Mutations in a minibinder against an orphan protein from Gammaproteobacteria

The target was an orphan protein from Gammaproteobacteria, or possibly one domain of it.

Target sequence: MELYKQEFGQNFDLGFDFKDHPYLIDKSWHNDQCPSFYFKVGEQYYVLWVDYADVEQREEDTPRYVIVEAINEGTSELPEVYAGGGKIVFECEGYTDLKLFLACSQQSHVTH

Starting binder sequence: VSEEAREELAELMLGGADPGEPEEMRELRRAFAEAVLREDFARAYRVFDRIPADREFRRRNRGQGQRVQDLLDRLAAQ

Modelled complex:
């Protein structure tokens, strides 16, 4: 069973199929407000926070999807990626905008 | 366990407090830092279980609880 479901419940709805984004690494932890995933673009790490679809279940006033800058305090082989204090680089409510942002981030790495 | 690593973890927990934080949370932070500095990791874990479960802590310290958990695990394993 996926980590975010272990930590937040088997019925947690990301709003997308996690398998469509294999570069996202699940780092969800039950004492955070919602599931979290990290990914890398070039040398920079990011964390994607995925909040509840229902606004009333959210602890934050931010949109459902929030991407922040993160730091890997481990190695490339054993990452320890933390988002605390990172700047928000993207936020959106719907998967359509999230999908476009993620696709662009992965394509820009390839072009350079 | 190096004294520098224990001091760093204790300072991380104490340095996050602000005037608006409830007294109960301030007491938990202090108890955690004291337990870490004394290498009383059983007590440190018991105290910490209550800290990131608090919504105000999560709002104020978004994404930092897991870092503290991982640091504590590393220190306690030595």
């Amino acid at each position: 069973m996926e980590l975010y479901k272990q930590e937040f419940g088997q019925n947690f709805d990301l709003g997308f199929d996690f398998k469509d984004h294999p570069y996202l690494i699940d780092k969800s932890w039950h004492n955070d407000q919602c599931p979290s995933f990290y990914f890398k673009v070039g040398e920079q790490y990011y964390v994607l926070w995925v909040d509840y679809a229902d606004v009333e279940q959210r602890e934050e006033d931010t949109p459902r999807y929030v991407i922040v800058e993160a730091i890997n305090e481990g190695t490339s082989e054993l990452p320890e990626v933390y988002a605390g204090g990172g700047k928000i680089v993207f936020e959106c409510e719907g998967y359509t905008d999230l999908k476009l942002f993620l696709a662009c981030s992965q394509q820009s790495h390839v072009t350079h | 366990v190096s004294e520098e690593a224990r001091e760093e973890l204790a300072e991380l927990m104490l340095g996050g407090a602000d005037p608006g934080e409830p007294e109960e949370m301030r007491e938990l932070r202090r108890a955690f830092a004291e337990a870490v500095l004394r290498e009383d990791f059983a007590r440190a874990y018991r105290v910490f279980d209550r800290i990131p479960a608090d919504r105000e802590f999560r709002r104020r310290n978004r994404g930092q609880g897991q870092r503290v958990q991982d640091l504590l695990d590393r220190l306690a394993a030595q």

All structures and effects on binding described here came from computational prediction, and none was measured in a laboratory.

The first candidate carried R58V, and its predicted binding was much worse than that of the starting design, the initial incumbent. R58, in the binder's fourth helix, had packed against the target's D32 and Q33 and formed a salt bridge with its E59. Valine is short and uncharged, so it could not keep that bridge, which may have mattered in this setting. The candidate had no reliable bound structure in which to check the idea.

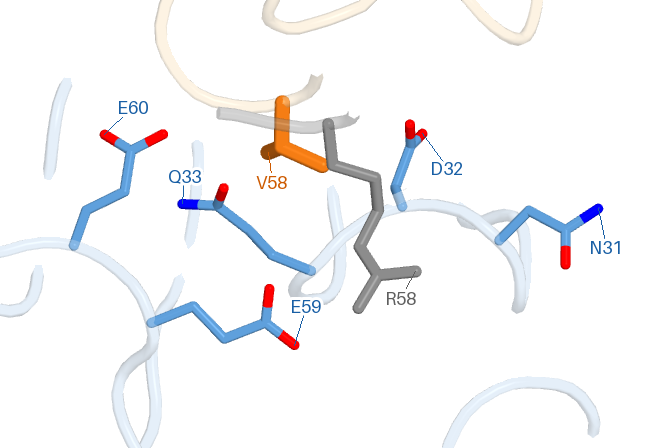
R58V beside target residues D32, Q33 and E59, with the old side chain in gray, the new one in orange and the target's residues in blue. In every panel, a dashed line is a polar contact in that particular model; the text follows the consensus of the predictions, so the two can differ.

The double mutation F48Y/R62Y greatly weakened the modelled interaction. F48, in the binder's third helix, had only grazed the target's W29, while R62, in the loop after the fourth helix, had rested against the target's Q33 and W49. One change added a hydroxyl at the edge of the interface, and the other replaced a flexible cation with a rigid ring. No dependable complex emerged, and this candidate alone could not show which change was responsible.

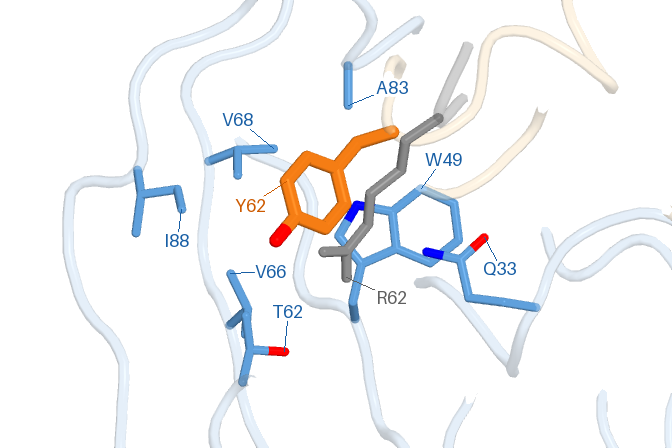
R62Y with nearby target residues, including Q33, W49 and T62.

With G65Y, binding to the target dropped steeply, according to the model. G65 lay near the start of the binder's fifth helix, in slight contact with the target's W29. Tyrosine can stack on tryptophan, but it needs far more room than glycine. The lack of any well-defined bound arrangement suggested that the room was not there.

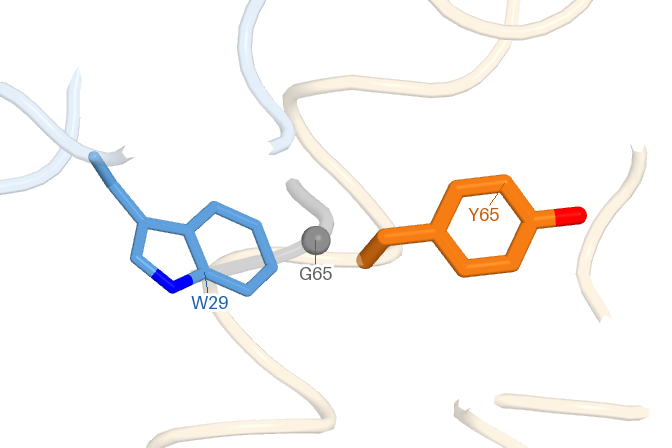
G65Y near target residue W29, with the variant laid onto the earlier design's pose.

For predicted binding, R67Q was about neutral. R67, in the binder's fifth helix, had packed against the target's E73 and Y82 and made a salt bridge with E73. Glutamine kept the packing on Y82 and gave up the contact with E73. The bridge therefore seemed to add little, as often happens when water competes for the charges. The incumbent stayed, and with it the arginine.

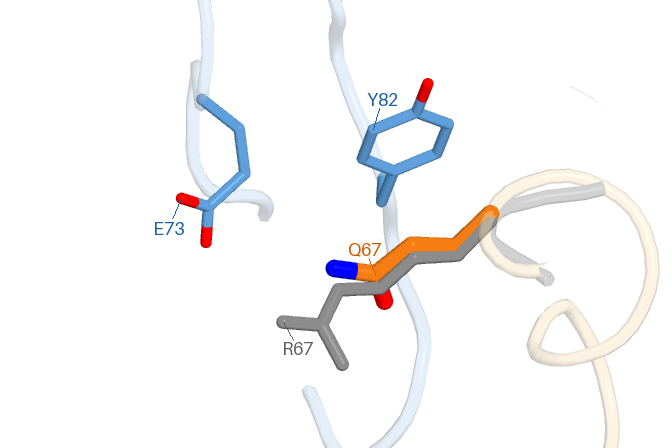
R67Q with target residues E73 and Y82.

After G63E, the binder was expected to hold the target far more loosely than the incumbent did. G63, in the binder's loop, had brushed the target's D32, W49 and G84, and the mutant could not be placed with confidence. Glutamate would bring bulk into a close approach and a negative charge near D32. Glycine also permits backbone angles that other residues resist, so the loop's shape may have suffered too.

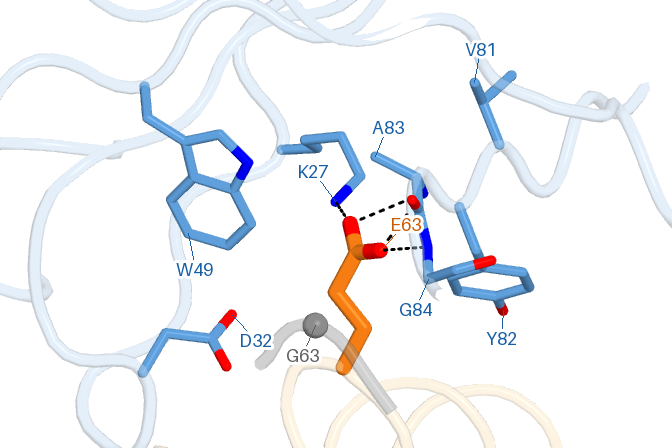
G63E among target residues including D32, W49 and G84.

Introducing R62Y by itself produced a large decline in predicted binding, again without a trustworthy complex. This mutation was thus sufficient for a loss like that of F48Y/R62Y, and the effect of F48Y remained unknown. An arginine can lay its long, flexible chain along the target's Q33 and W49, and its charge suits an acidic neighbourhood. Tyrosine apparently could not substitute.

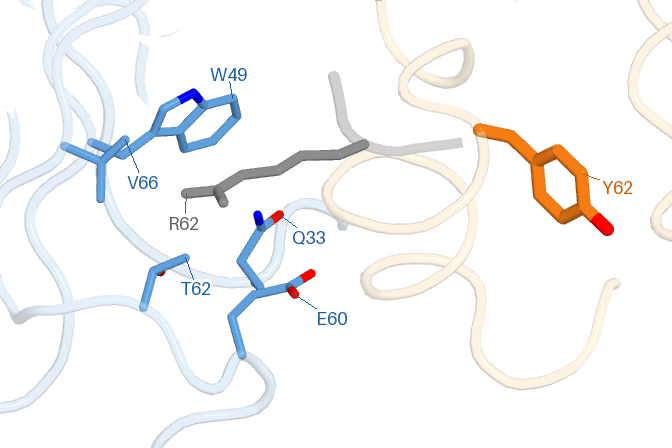
R62Y near target residues Q33, W49 and E60, with the variant laid onto the earlier design's pose.

In the case of A53V, computed binding worsened. A53, in the binder's third helix, had made only glancing contact with the target's N31. Valine is wider than alanine and less at home in a helix, so it may have crowded N31 or disturbed the local backbone. The bound structure was too uncertain to distinguish these possibilities.

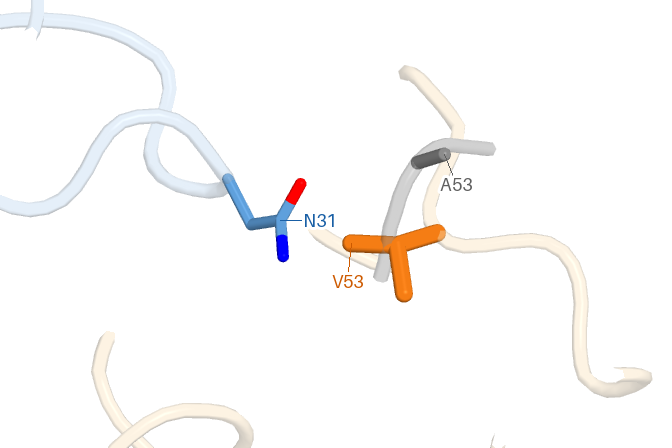
A53V next to target residue N31.

The combination P52N/R58K/Q66D weakened the predicted interaction. In the binder's third helix, P52 had packed on the target's W29 and N31, while R58 had bridged to the target's E59. Q66, in the fifth helix, had lain against the target's W29 and hydrogen-bonded to both the backbone and side chain of its K27. Lysine preserved the charge at position 58, but aspartate is shorter than glutamine and lacks its hydrogen-bond-donating amide. That was one plausible cost, although with no credible complex the three mutations could not be judged separately.

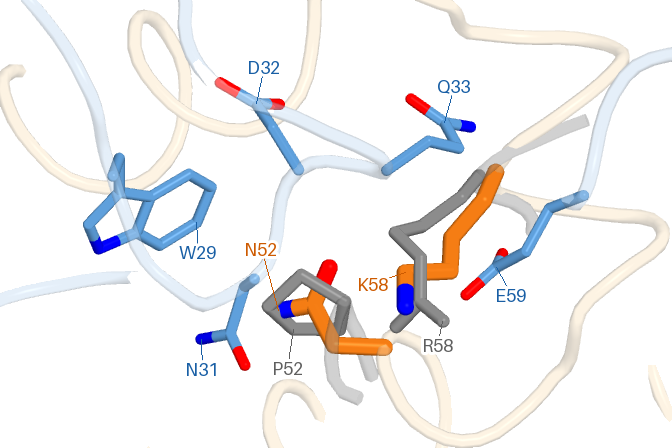
R58K and P52N with target residues W29, N31, D32, Q33 and E59.

When P52R/D70I was tried, modelled binding fell sharply. The mutations removed the binder's proline from beside the target's W29 and N31, along with the fifth-helix aspartate that had packed on and hydrogen-bonded to the target's Y82. An isoleucine side chain cannot make that hydrogen bond. The candidate found no convincing placement, and the result by itself implicated neither mutation over the other.

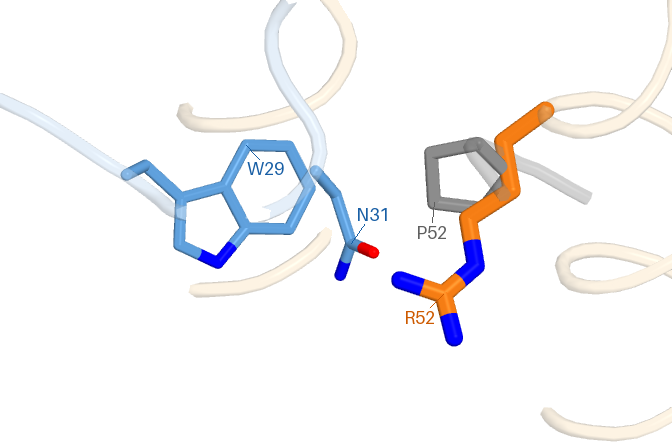
P52R with target residues W29 and N31.

R67Y was strongly detrimental to predicted binding and left the complex ill-defined. Losing the binder's salt bridge to the target's E73 was an unlikely explanation, since glutamine had lost it at no evident cost. More probably, the space beside the target's Y82 accepted a slender, flexible side chain but not a broad ring.

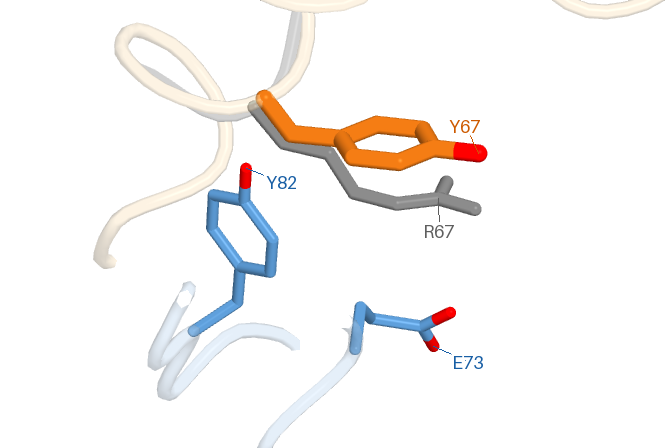
R67Y with target residues E73 and Y82.

After V1S/P52R, the binder was predicted to hold the target more tightly, and this candidate became the incumbent. Position 1, at the binder's amino terminus, made no steady target contact with either residue. R52 packed on the target's N31 and added a hydrogen bond that proline's side chain could not offer, although the packing on W29 was lost. Nearby, the binder's R58 traded packing on the target's D32 for a hydrogen bond to the N31 backbone. Its R62 gained contact with the target's E60, and its R55 stopped packing on E59.

P52R was the likelier source of the gain, though it was never tested alone. Its tolerance here also pointed to D70I as the probable liability in the earlier pair.

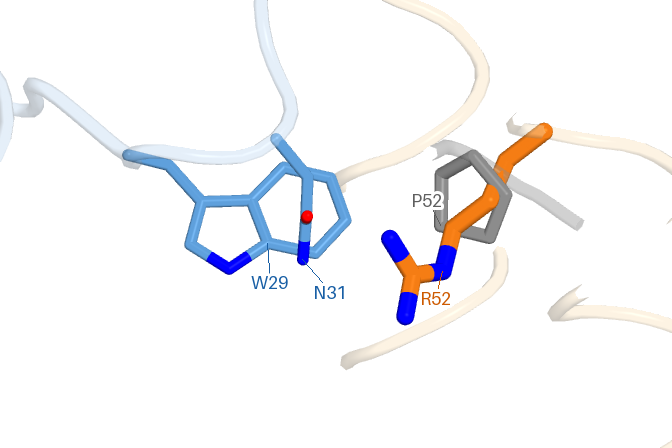
P52R with target residues W29 and N31.

Introducing A5D/F48W/R58V into that incumbent improved predicted binding, and all three mutations were carried forward. Position 5, in the binder's first helix, stayed clear of the target, while W48 just reached the target's W29. V58 packed on the target's D32 and Q33, giving up the arginine's hydrogen bonds to N31 and Q33 and its salt bridge with E59. The binder's R52 and R55 gained hydrogen bonds to N31 that involved backbone atoms, and its E8 came close to the like-charged E73 of the target.

R58V had been very costly in the starting design, so its effect evidently depended on its surroundings. With R52 present and R55 now paired with the target's E59, an arginine at 58 may have become dispensable. No single mutation could be credited with the improvement.

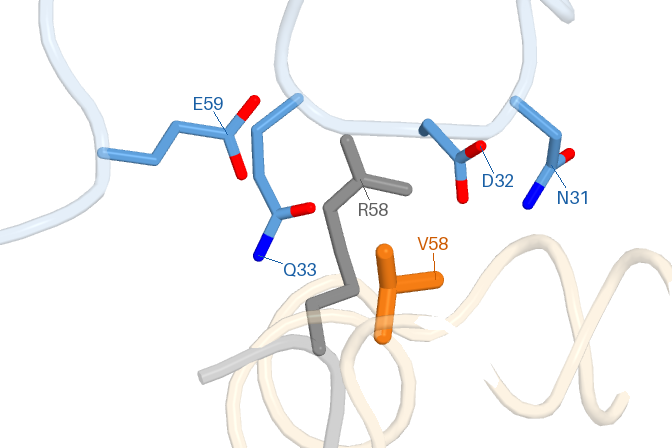
R58V with target residues N31, D32, Q33 and E59.

For R60K, the modelled consequence was much worse binding, with no reliable complex. R60, in the binder's fourth helix, had made no steady contact with the target, and lysine kept its charge. The interface contacts did not explain this result.

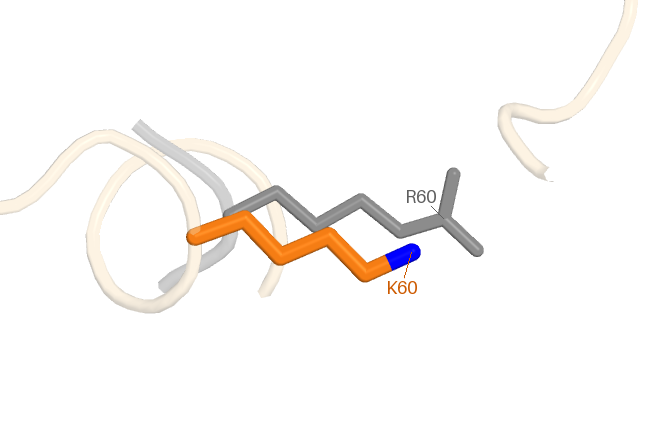
R60K, with no target residue close enough to be drawn.

R62S/Q66Y severely weakened the computed interaction, and the binder no longer settled into a clear position. Its R62 had packed on the target's W49, while its Q66 had hydrogen-bonded to the target's K27 and packed on W29 and Y82. Serine was probably too short to cover W49, and tyrosine was unlikely to reproduce the amide's bonding between those aromatic residues. Either change, or both, could have caused the loss.

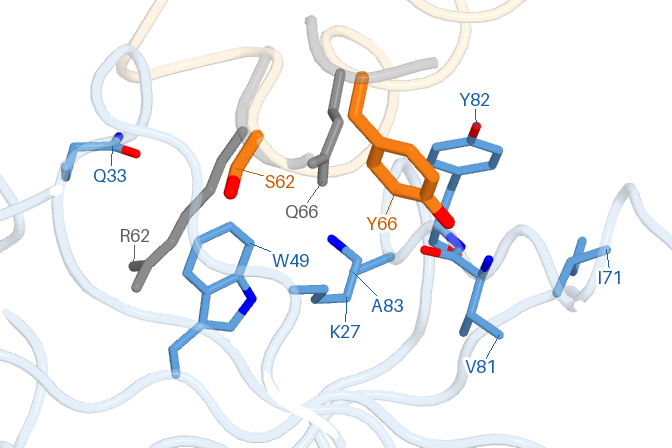
Q66Y and R62S near target residues K27, Q33, W49 and Y82, with the variant laid onto the earlier design's pose.

With R55Y/V58Q/G63M, binding dropped a long way in the model. The binder's R55 had hydrogen-bonded to the target's backbone at N31 and D32 and formed a salt bridge with E59, a bridge that tyrosine could not make. Glutamine replaced the compact valine on the target's D32 and Q33. Methionine put a long side chain where G63 had skimmed the target's D32, W49 and Y82 through G84. As with G63E, crowding was plausible, but no dependable structure emerged and the three effects could not be separated.

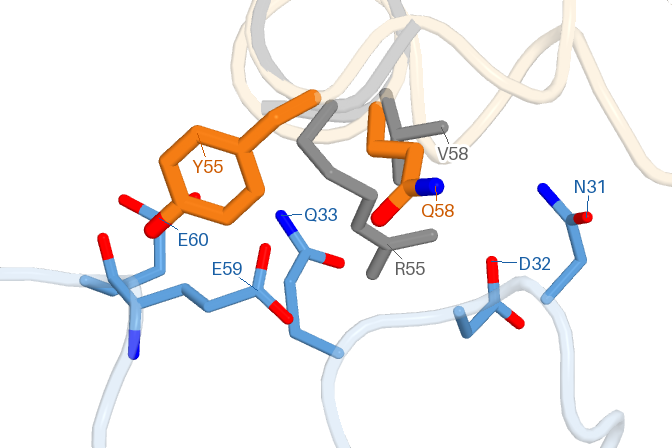
R55Y and V58Q near target residues N31, D32, Q33 and E59, with the variant laid onto the earlier design's pose.

L71R was highly beneficial to predicted binding and gave a new incumbent. L71, in the binder's fifth helix, had made no steady target contact, whereas arginine reached the target's E73 and formed a salt bridge. The binder's E8 no longer lay close to E73, and its R62 gained a hydrogen bond to the target's Q33. The mutation seems to have replaced a repulsion with an attraction, which may explain why it mattered more than the bridge from R67 had.

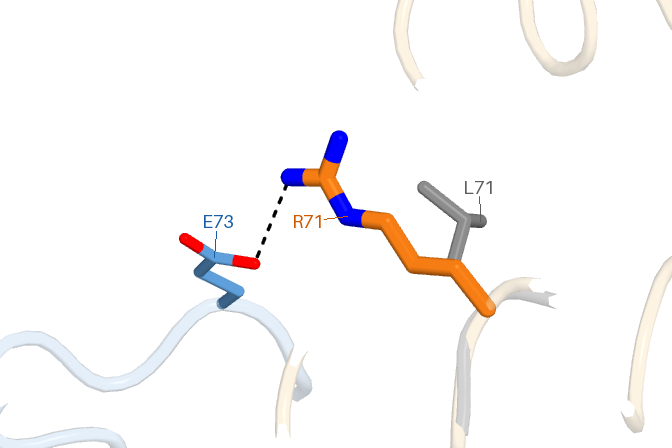
L71R with target residue E73.

That candidate was the best overall. It carried V1S/A5D/F48W/P52R/R58V/L71R, had a confidently modelled interface, and was predicted to bind far better than the starting design.

Final binder sequence: SSEEDREELAELMLGGADPGEPEEMRELRRAFAEAVLREDFARAYRVWDRIRADREFVRRNRGQGQRVQDRLDRLAAQ

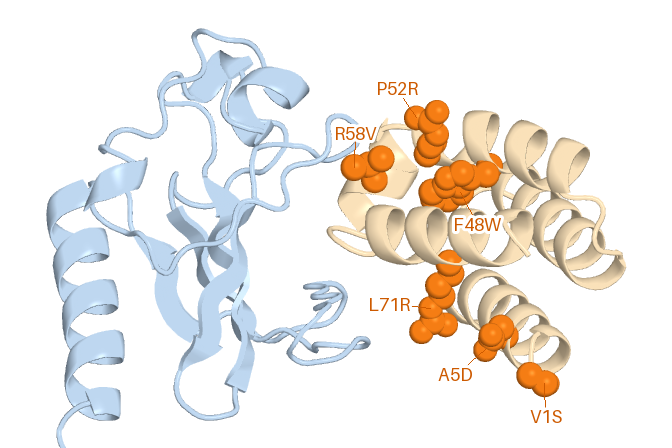
The whole final complex, with the target in pale blue, the binder in pale orange and the side chains that differ from the start as orange spheres.

The predictions favored a binder that met this target's acidic loops with arginines and laid flexible polar side chains along its exposed aromatic rings. On one side, the binder's R52 engaged the target's W29 and N31, R55 the N31 backbone and E59, and R62 Q33, W49 and E60. A compact valine served at 58 only in a design that also had R52, W48 and D5. Along the fifth helix, the binder's Q66 hydrogen-bonded to the target's K27 and its D70 to Y82, while R71 paired with the target's E73 and R74 with E80. Binder position 67 accepted arginine or glutamine against the target's Y82. The binder's Q64 and Q69 packed on the target's G84 and W29, but neither they nor R74 were varied.

The predictions disfavored tyrosine at binder positions 62, 65 and 67, and favored keeping glycine at 63 and 65, alanine at 53 and, for reasons the contacts left open, arginine at 60. Replacing the binder's R55, Q66 or D70 also looked risky, though that evidence came only from combined mutations. The clearest gain in predicted binding came from placing a positive charge within reach of the target's E73.